Target: ribosomal processing cysteine protease Prp from a Bacillota bacterium, sequence MVRVEVYTDAAGKICGFAAEGHSGFAPHGQDIVCAAVSVLLQTAVLGLEEVARIVPQTNIADGYLECHIAPEQAHQPKAEAVLQTMLVGLKAVETEYSDYVKVRVSRI

Starting nanobody, with residues counted sequentially along the chain: QVQLVESGGGLVQAGGSLRLSCAASGSFFRLMDLGWYRQAPGKQREVVATSTNGGTTKYADSVKGRFTISRDNDKNTVDLQMNNLKPEDTADYYCRAIRYIGFDSSEDYWGQGTQVTVSS

Predicted complex (target, then binder):
């Protein structure tokens, strides 16, 4: 199972996310569920930097991705759009592959 | 596919400086771990400096304080500033990139290398 945590501040703005694990849908290199989750998360990182002009703190490795931005950055409209779009996509993937993906939203 | 092209090598006297540059193709550079490696004649390839996607840099003990790795995510480049060069720094220098794919694998890319010769 891939587990995704999405972190929000007291105002409900996404300020970070982390993911770990493997879906178990298919063998390594053939897992479309892992690919779908990975591209949603990695696109959000790219969008923060290239669209919102925010350099996030990241840690990306095999089976693990973590991304955080400062609370003041989380309130910028372009960052909100990027991160809320990511969450919409993650929820859609979770709905289609609920045995392989879990998405949790946690207030910090 | 990521292609890496090194430049900036050459002949320099001991105590001199060189700046190596590595240009990477593709759209995923921001997400990559990057590094500079070197291989002297008859020796194994060794790490010189690394820059993670999170911005952490590390250096081999033999180059600390003399070499600086820097990345530019807008230009897709990773550079190695080499100061106070010594004859023992003579080697072929290689750019490396690691791309993480789908949580379940990574791909390892190397450039063709650029020669650095430090004369006494």
């Amino acid at each position: 199972m891939v587990r995704v945590e999405v972190y929000t501040d007291a105002a409900g703005k996404i300020c970070g996310f982390a993911a770990e694990g493997h879906s178990g849908f298919a063998p390594h290199g053939q897992d479309i569920v892992c690919a779908a989750v990975s591209v949603l998360l990695q696109t959000a990182v790219l969008g923060l930097e290239e669209v919102a002009r925010i350099v996030p703190q990241t840690n990306i490795a095999d089976g693990y991705l973590e991304c955080h931005i400062a609370p003041e950055q989380a309130h910028q409209p372009k960052a909100e759009a990027v991160l809320q779009t990511m969450l919409v996509g993650l929820k859609a993937v979770e709905t289609e592959y609920s045995d392989y993906v879990k998405v949790r939203v946690s207030r910090i | 596919q990521v292609q890496l092209v090194e430049s900036g090598g050459g002949l320099v006297q001991a105590g001199g400086s060189l700046r190596l540059s590595c240009a990477a193709s593709g759209s995923f550079f921001r997400l990559m771990d990057l590094g500079w490696y070197r291989q002297a004649p008859g020796k194994q390839r060794e790490v010189v400096a690394t820059s993670t996607n999170g911005g952490t840099t590390k250096y081999a003990d033999s180059v600390k304080g003399r070499f600086t790795i820097s990345r530019d995510n807008d230009k897709n480049t990773v550079d190695l500033q080499m100061n106070n060069l010594k004859p023992e720094d003579t080697a072929d220098y290689y750019c490396r990139a690691i791309r993480y794919i789908g949580f379940d694998s990574s791909e390892d890319y190397w450039g063709q290398g650029t020669q650095v010769t430090v004369s006494s």

The structures and the binding effects below were all calculated; none was measured.

### Design 1

Q: Suppose Arg30Leu, Leu31Phe, Gly54Arg and Phe103Tyr were present. In the baseline, the starting nanobody, Arg30 (CDR1) forms a salt bridge with the target's Glu49 and hydrogen bonds to Thr58 and the backbone of Pro56. Leu31 (CDR1) packs against Gln42, Val45, Leu46 and Ile60. Gly54 (CDR2) only grazes Thr58. Phe103 (CDR3) sits among Ala19, Val37, Ser38, Leu41, Gly63, Tyr64 and Leu65, with backbone hydrogen bonds to His22 and Gly63. Would this binder be expected to become a poorer binder of the target?

A: Yes, a much poorer one is predicted. The model finds no binding arrangement it trusts, so no new contacts can be listed. Leucine cannot carry arginine's charge to Glu49, which probably hurts, but four substitutions arrive together and the blame cannot be divided.

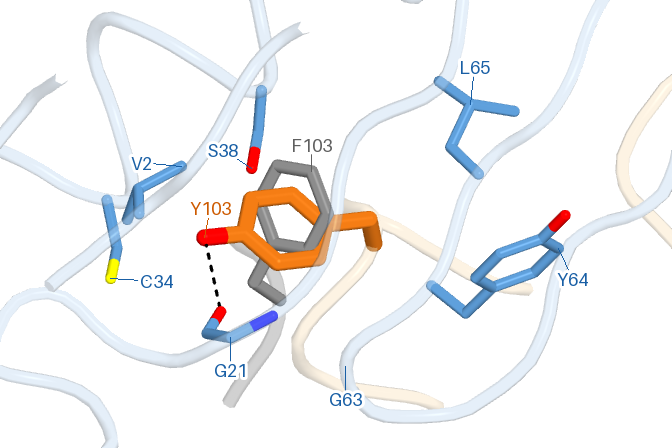
Phe103Tyr near target residues Cys34, Ser38, Gly63 and Tyr64, with the old side chain gray, the new one orange and the target's residues blue. In every panel, a dashed line is a polar contact in that particular model; a bond that most other predictions lack is treated as absent in the text.

### Design 2

Q: I wonder if you could help me understand the effect of Ser27Asp, Arg30Ser, Phe103Thr and Asp104Glu on how well the binder is predicted to recognise the target. Ser27 (CDR1) lightly touches the target's Leu46. Arg30 holds Glu49, Pro56 and Thr58, and Phe103 fills its pocket around Val37 and Leu41. Asp104 (CDR3) packs on His28, makes a backbone hydrogen bond to it, and reaches the backbone of Gly29 with its side chain.

A: Predicted recognition suffers badly, and the complex cannot be placed reliably. A likely contributor is the exchange of a large aromatic ring for small, polar threonine at 103, though the group does not isolate it.

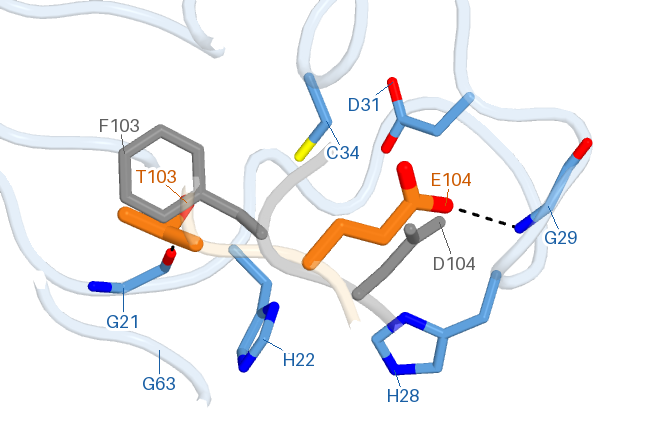
Phe103Thr and Asp104Glu near target residues His22, His28, Gly29 and Gly63.

### Design 3

Q: What is the net effect on predicted binding when the baseline is altered to give the Phe103Pro variant? Phe103 packs on a largely nonpolar group of target residues, including Ala19, Val37 and Leu41, and its backbone bonds to His22 and Gly63.

A: A large net loss in binding is predicted. This is a lone substitution, so the loss belongs to it. The model offers no dependable pose to compare. Proline is smaller and not aromatic, so it probably cannot replace phenylalanine's packing when the rest of the loop stays as it was.

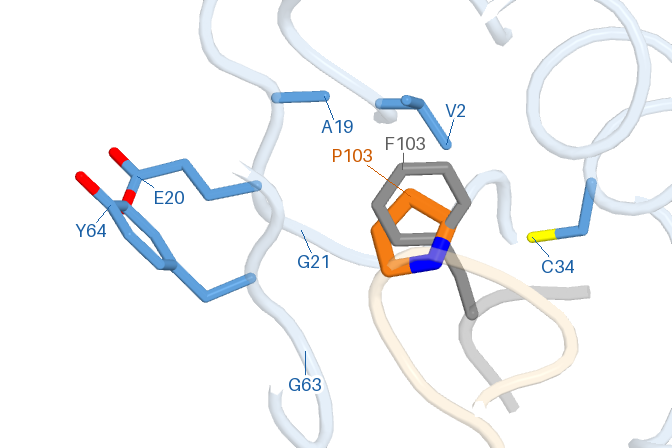
Phe103Pro near target residues Ala19, Cys34, Gly63 and Tyr64.

### Design 4

Q: Suppose Phe28Tyr, Leu31Ile, Tyr100Asn and Ser106Trp were present. Phe28 (CDR1) packs on the target's Leu46, and Leu31 on Gln42, Val45, Leu46 and Ile60. Tyr100 (CDR3) packs on Ile60, Ala61 and Asp62, with a backbone hydrogen bond to Gln42. Ser106 (CDR3) brushes Asp62. Would this binder be expected to become a poorer one?

A: Yes, far poorer by prediction, with no pose that can be relied on. Asparagine lacks tyrosine's aromatic surface, which may weaken the packing around Ile60. The other three substitutions could matter as well.

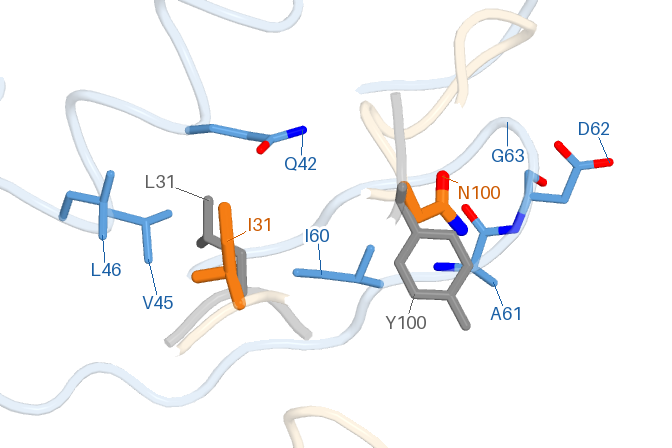
Tyr100Asn and Leu31Ile near target residues Val45, Leu46, Ile60 and Asp62.

### Design 5

Q: I wonder if you could help me understand the effect of Phe103Tyr, made alone, on how well the binder is predicted to recognise the target. Phe103 is the CDR3 residue lodged among Ala19, Val37, Ser38, Leu41, Gly63, Tyr64 and Leu65.

A: Predicted recognition suffers badly, and here a single substitution is responsible. The modelled complex is too uncertain to show where the tyrosine goes. The ring is kept and a hydroxyl added, so the likely problem is a polar group in a mostly nonpolar, filled site.

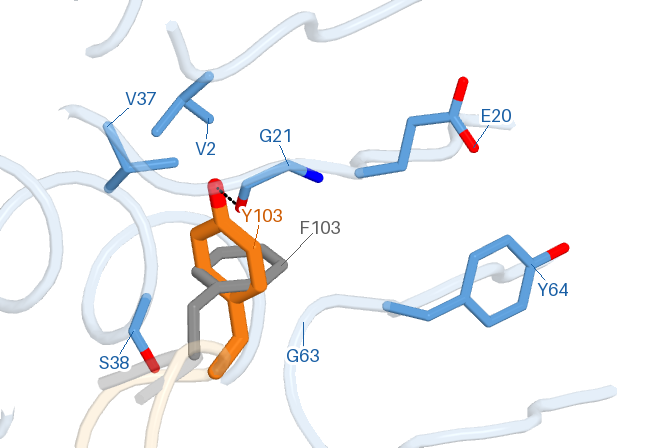
Phe103Tyr near target residues Val37, Ser38, Gly63 and Tyr64.

### Design 6

Q: What is the net effect on predicted binding when the baseline is altered to give the Ser27Lys, Tyr100Phe, Phe103Tyr and Ser105Asn variant? Ser27 and Ser105 (CDR3) make only light contact, with the target's Leu46 and Asp62 respectively. Tyr100 packs on Ile60, Ala61 and Asp62, and Phe103 occupies the pocket by Val37 and Leu41.

A: A large net loss is predicted, again without a trustworthy pose. Phe103Tyr is enough to cause such a loss by itself, so this design says little about the other three.

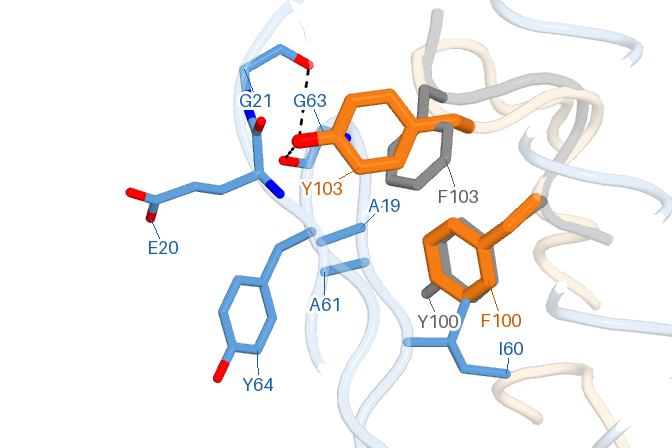
Phe103Tyr and Tyr100Phe near target residues Ala19, Ile60, Ala61 and Gly63.

### Design 7

Q: Suppose Arg30Gly, Leu31Phe and Tyr100Leu were present. Arg30 bridges to the target's Glu49 and bonds to Pro56 and Thr58. Leu31 packs on Gln42, Val45, Leu46 and Ile60, while Tyr100 covers Ile60, Ala61 and Asp62. Would this binder be expected to become a poorer one?

A: Yes, much poorer by prediction, and the model cannot settle how it would sit. Glycine has no side chain with which to reach Glu49, a plausible part of the loss. The three effects remain entangled.

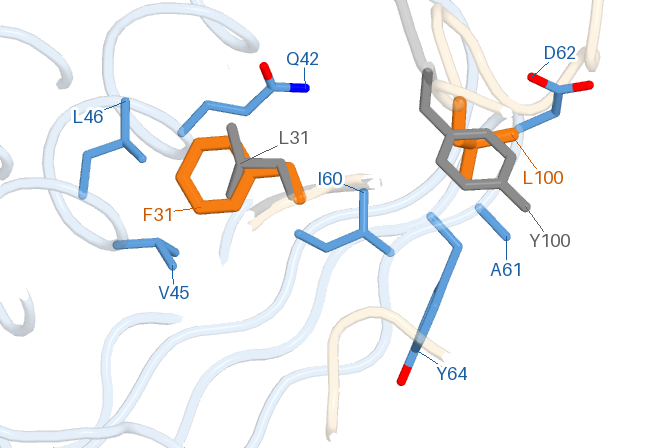
Leu31Phe and Tyr100Leu laid onto the earlier design's pose, near target residues Val45, Leu46, Ile60 and Asp62.

### Design 8

Q: I wonder if you could help me understand the effect of Arg30Lys on how well the binder is predicted to recognise the target. Arg30 packs on Leu46 and Glu49, forms a salt bridge with Glu49, and hydrogen-bonds to Thr58 and the backbone of Pro56.

A: Predicted recognition suffers, plainly though not drastically. Lys30 keeps the packing and the salt bridge but loses both hydrogen bonds. Elsewhere the binder's Asn53 (CDR2) loses its two bonds to Thr58, while Asp104 gains contact with His22. Positive charge alone is apparently not enough; arginine's greater hydrogen-bonding capacity probably counts.

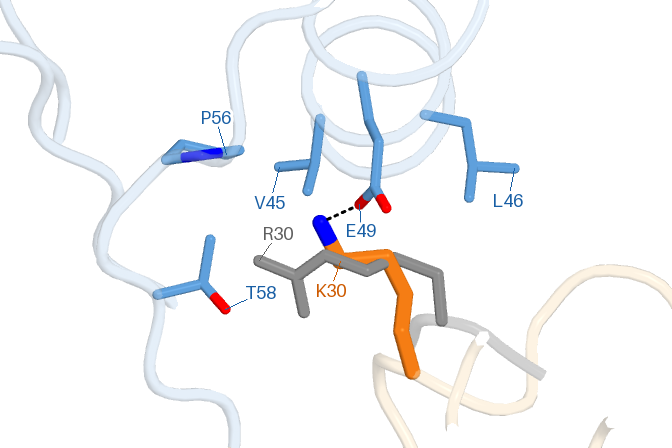
Arg30Lys near target residues Leu46, Glu49, Pro56 and Thr58.

### Design 9

Q: What is the net effect on predicted binding when the baseline is altered to give the Ile101Pro, Gly102Asp and Asp104Gly variant? All three lie in CDR3. Ile101 has no steady contact, Gly102 makes a backbone hydrogen bond to the target's Ser38, and Asp104 engages His28 and Gly29.

A: No clear net effect is predicted. Pro101 lightly touches Ser38 and Gln42, Asp102 packs on Cys34, and Gly104 keeps a backbone bond to His28. Ser105 gains a backbone bond to Asp62. The gains and losses appear to balance, which suggests that Asp104's side chain can be spared in this setting.

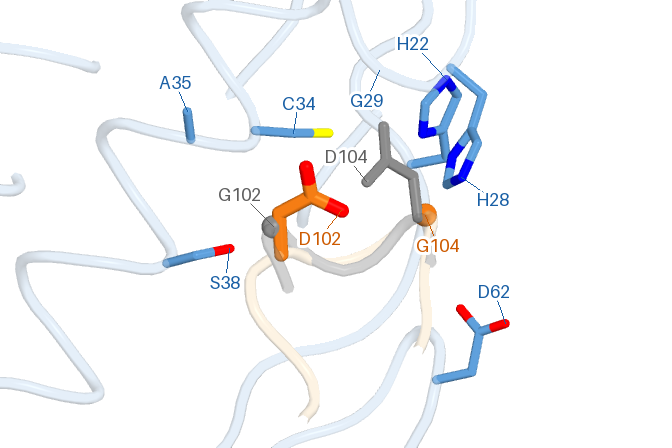
Asp104Gly and Gly102Asp near target residues His28, Gly29, Cys34 and Ser38.

### Design 10

Q: Suppose Ser27Asn, Asp33Glu and Tyr100Ser were present. Ser27 skims the target's Leu46, and Asp33 (CDR1) skims Ile60. Tyr100 packs on Ile60, Ala61 and Asp62. Would this binder be expected to become a poorer one?

A: Yes, far poorer by prediction, with no reliable placement on the target. Of the three, Tyr100 has the most contact to lose, and serine is too small to replace its ring. That makes it the likeliest culprit, not a proven one.

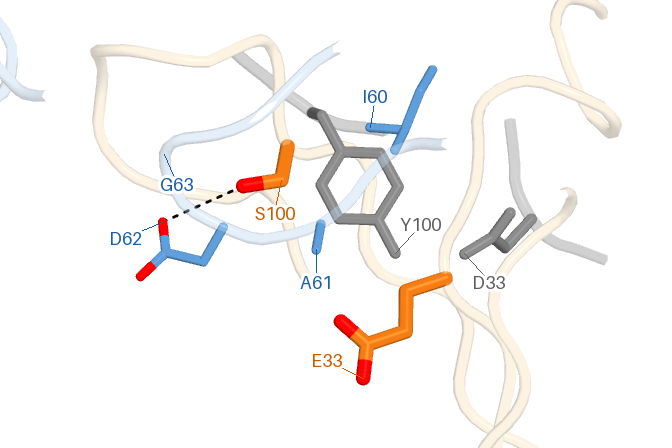
Tyr100Ser and Asp33Glu near target residues Ile60, Ala61 and Asp62.

### Design 11

Q: I wonder if you could help me understand the effect of Leu31Glu, Asp33Asn, Gly54Trp and Phe103Val on how well the binder is predicted to recognise the target. Leu31 lies against Val45, Leu46 and Ile60, along with Gln42. Asp33 and Gly54 barely meet Ile60 and Thr58. Phe103 fills the pocket by Ala19, Val37 and Leu41.

A: Predicted recognition suffers badly, and the pose is unresolved. Glutamate would bring negative charge to a mostly nonpolar patch, a probable handicap. Valine's smaller bulk at 103 may add to it, but the design cannot separate them.

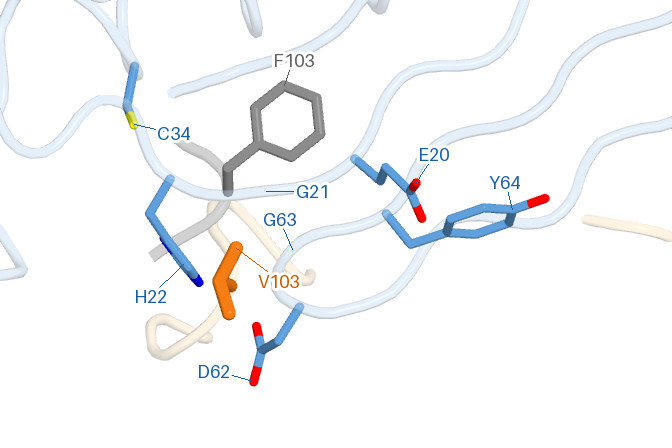
Phe103Val laid onto the earlier design's pose, near target residues His22, Cys34, Gly63 and Tyr64.

### Design 12

Q: What is the net effect on predicted binding when the baseline is altered to give the Leu31Val, Tyr100Pro, Asp104Phe and Ser105Ala variant? Leu31 packs near the target's Val45 and Ile60, and Tyr100 on Ile60, Ala61 and Asp62. Asp104 engages His28 and Gly29, and Ser105 just touches Asp62.

A: A large net loss is predicted, and the model has no firm view of the complex. Proline removes the aromatic ring at 100, a reasonable suspect among four simultaneous substitutions.

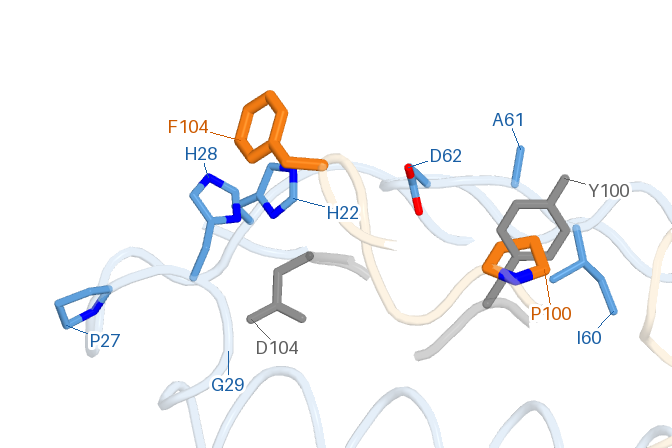
Asp104Phe and Tyr100Pro laid onto the earlier design's pose, near target residues His28, Gly29, Ile60 and Asp62.

### Design 13

Q: Suppose Phe28Trp were present, alone. Phe28, in CDR1, packs on the target's Leu46. Would this binder be expected to become a poorer one?

A: No, a better one is predicted, and this design becomes the baseline. Trp28 still packs on Leu46, so the listed contact does not change. Tryptophan's larger aromatic surface may simply cover that leucine more fully.

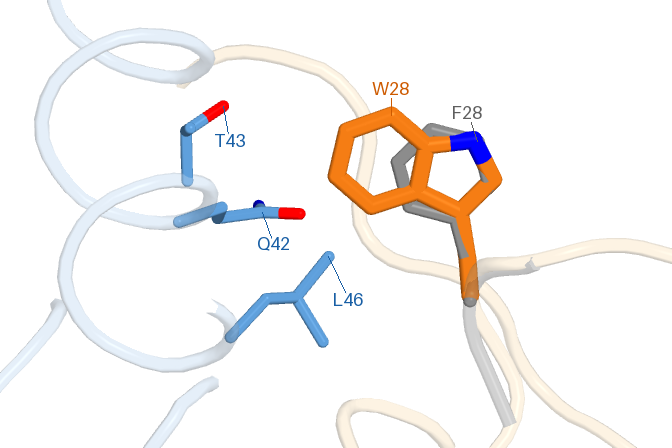
Phe28Trp near target residues Gln42, Thr43 and Leu46.

### Design 14

Q: I wonder if you could help me understand the effect of Leu31Ile, Gly102Tyr and Phe103Leu, added to the Trp28 baseline, on how well the binder is predicted to recognise the target. Leu31 packs on Gln42, Val45, Leu46 and Ile60. Gly102 has its backbone bond to Ser38. Phe103 still packs around Val37 and Leu41 and bonds to Gly63.

A: Predicted recognition looks essentially the same, so the baseline stands. Ile31 gives up Leu46, and Tyr102 packs on Gly29, Cys34 and Ala35. Leu103 keeps Ala19, Gly63 and Tyr64 and adds Val2. New nonpolar contacts probably offset those lost.

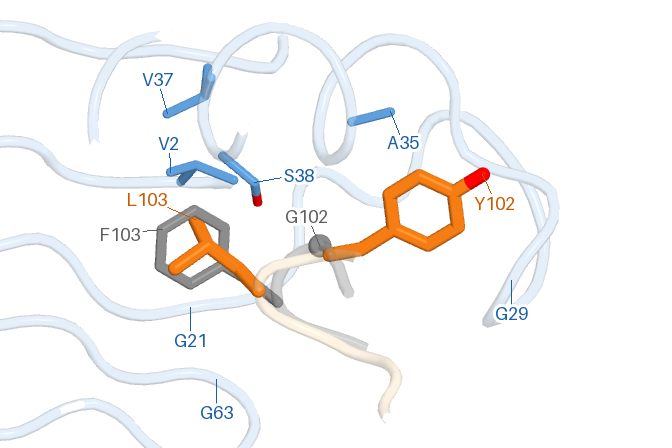
Phe103Leu and Gly102Tyr near target residues Val2, Ala35, Ser38 and Gly63.

### Design 15

Q: What is the net effect on predicted binding when the baseline is altered to give the Ile101Pro, Gly102Ser, Phe103Pro and Asp104Gly variant? Ile101 has no steady contact, Gly102 bonds to Ser38, and Phe103 packs around Val37 and Leu41. Asp104 engages His22, His28 and Gly29, but also lies close to the target's Asp31, which has the same charge.

A: A net gain is predicted, and this design becomes the baseline. Pro103 now packs on His22, Cys34 and Gly63, with a backbone bond to His28. Ser102 packs on Cys34, and Gly104 makes a backbone bond to Asp62. Removing the like charge near Asp31 may help, but the four substitutions share the credit.

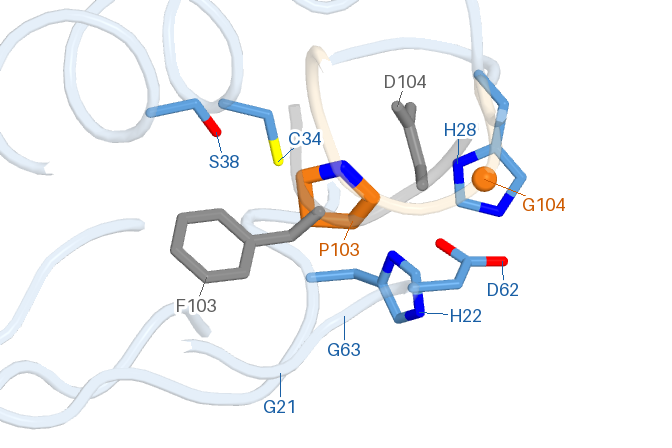
Phe103Pro and Asp104Gly near target residues His22, His28, Cys34 and Gly63.

### Design 16

Q: Suppose Tyr100Trp, Pro101His and Pro103Asn were present. Tyr100 packs on Ile60, Ala61 and Asp62, Pro101 lightly touches Ser38 and Gln42, and Pro103 packs on His22, Cys34 and Gly63. Would this binder be expected to become a poorer one?

A: Yes, much poorer by prediction. Yet Trp100 keeps every listed contact of the tyrosine, His101 gains a hydrogen bond to Ser38, and Arg99 gains one to Gln42. Asn103 keeps only Cys34 as a packing partner, and Gly104 loses Asp62. Polar asparagine may suit the site less well, but the contacts do not explain so large a drop.

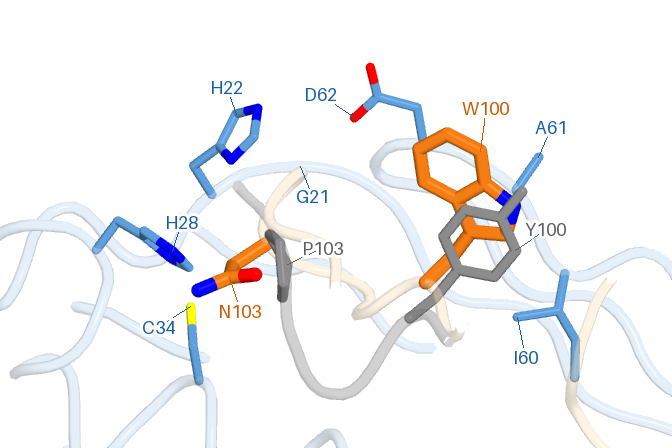
Pro103Asn and Tyr100Trp near target residues His22, Cys34, Ile60 and Asp62.

### Design 17

Q: I wonder if you could help me understand the effect of Leu31Thr, Ile98Leu and Ser105Ile on how well the binder is predicted to recognise the target. Leu31 packs on Gln42, Val45, Leu46 and Ile60. Ile98 (CDR3) has no steady contact, and Ser105's side chain bonds to the backbone of Gly29.

A: Predicted recognition improves, and this design is carried forward. Thr31 keeps only Ile60, while Ile105 packs on His28 and Gly29. In the framework, Asn73 gains a hydrogen bond to Glu49 and Asp74 a salt bridge with Arg53. The added nonpolar and charged contacts probably outweigh what Leu31 gave up, though no single substitution can claim the gain.

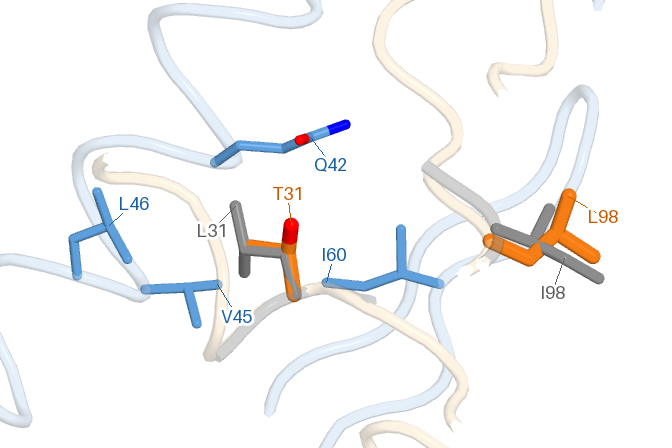
Leu31Thr and Ile98Leu near target residues Gln42, Val45, Leu46 and Ile60.

### What this target wants from a binder

Design 17 is the overall best, predicted to bind far better than the starting nanobody: QVQLVESGGGLVQAGGSLRLSCAASGSWFRTMDLGWYRQAPGKQREVVATSTNGGTTKYADSVKGRFTISRDNDKNTVDLQMNNLKPEDTADYYCRALRYPSPGISEDYWGQGTQVTVSS

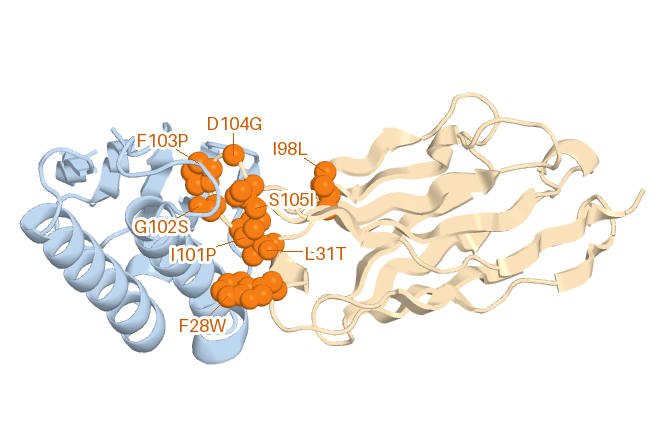
The whole final complex, with the target pale blue, the binder pale orange and the side chains that differ from the start shown as orange spheres.

The predictions favor a large aromatic residue at 28, over the target's Leu46; tryptophan beats phenylalanine there in a clean comparison. They favor arginine at 30, facing Glu49, Pro56 and Thr58. Lysine alone is worse, and leucine, serine and glycine appear only in failing groups. Asn53, never altered, bonds to Thr58 and Ile60 and seems worth keeping.

Tyrosine at 100 also looks worth keeping, over Ile60, Ala61 and Asp62. All six replacements tried fall in much poorer designs, though always in company. Position 31 is less strict: threonine sits in the best design, although leucine packs more widely.

Position 103 depends on its surroundings. In the original loop, tyrosine or proline alone is predicted to be very damaging, yet proline works alongside Pro101, Ser102 and Gly104. That loop is best altered as a unit. Glycine at 104 is tolerated in two different groups, and nonpolar isoleucine at 105 accompanies a gain beside His28 and Gly29.

What the predictions advise against is losing arginine at 30, adding a hydroxyl to Phe103, or replacing Tyr100 without a separate test.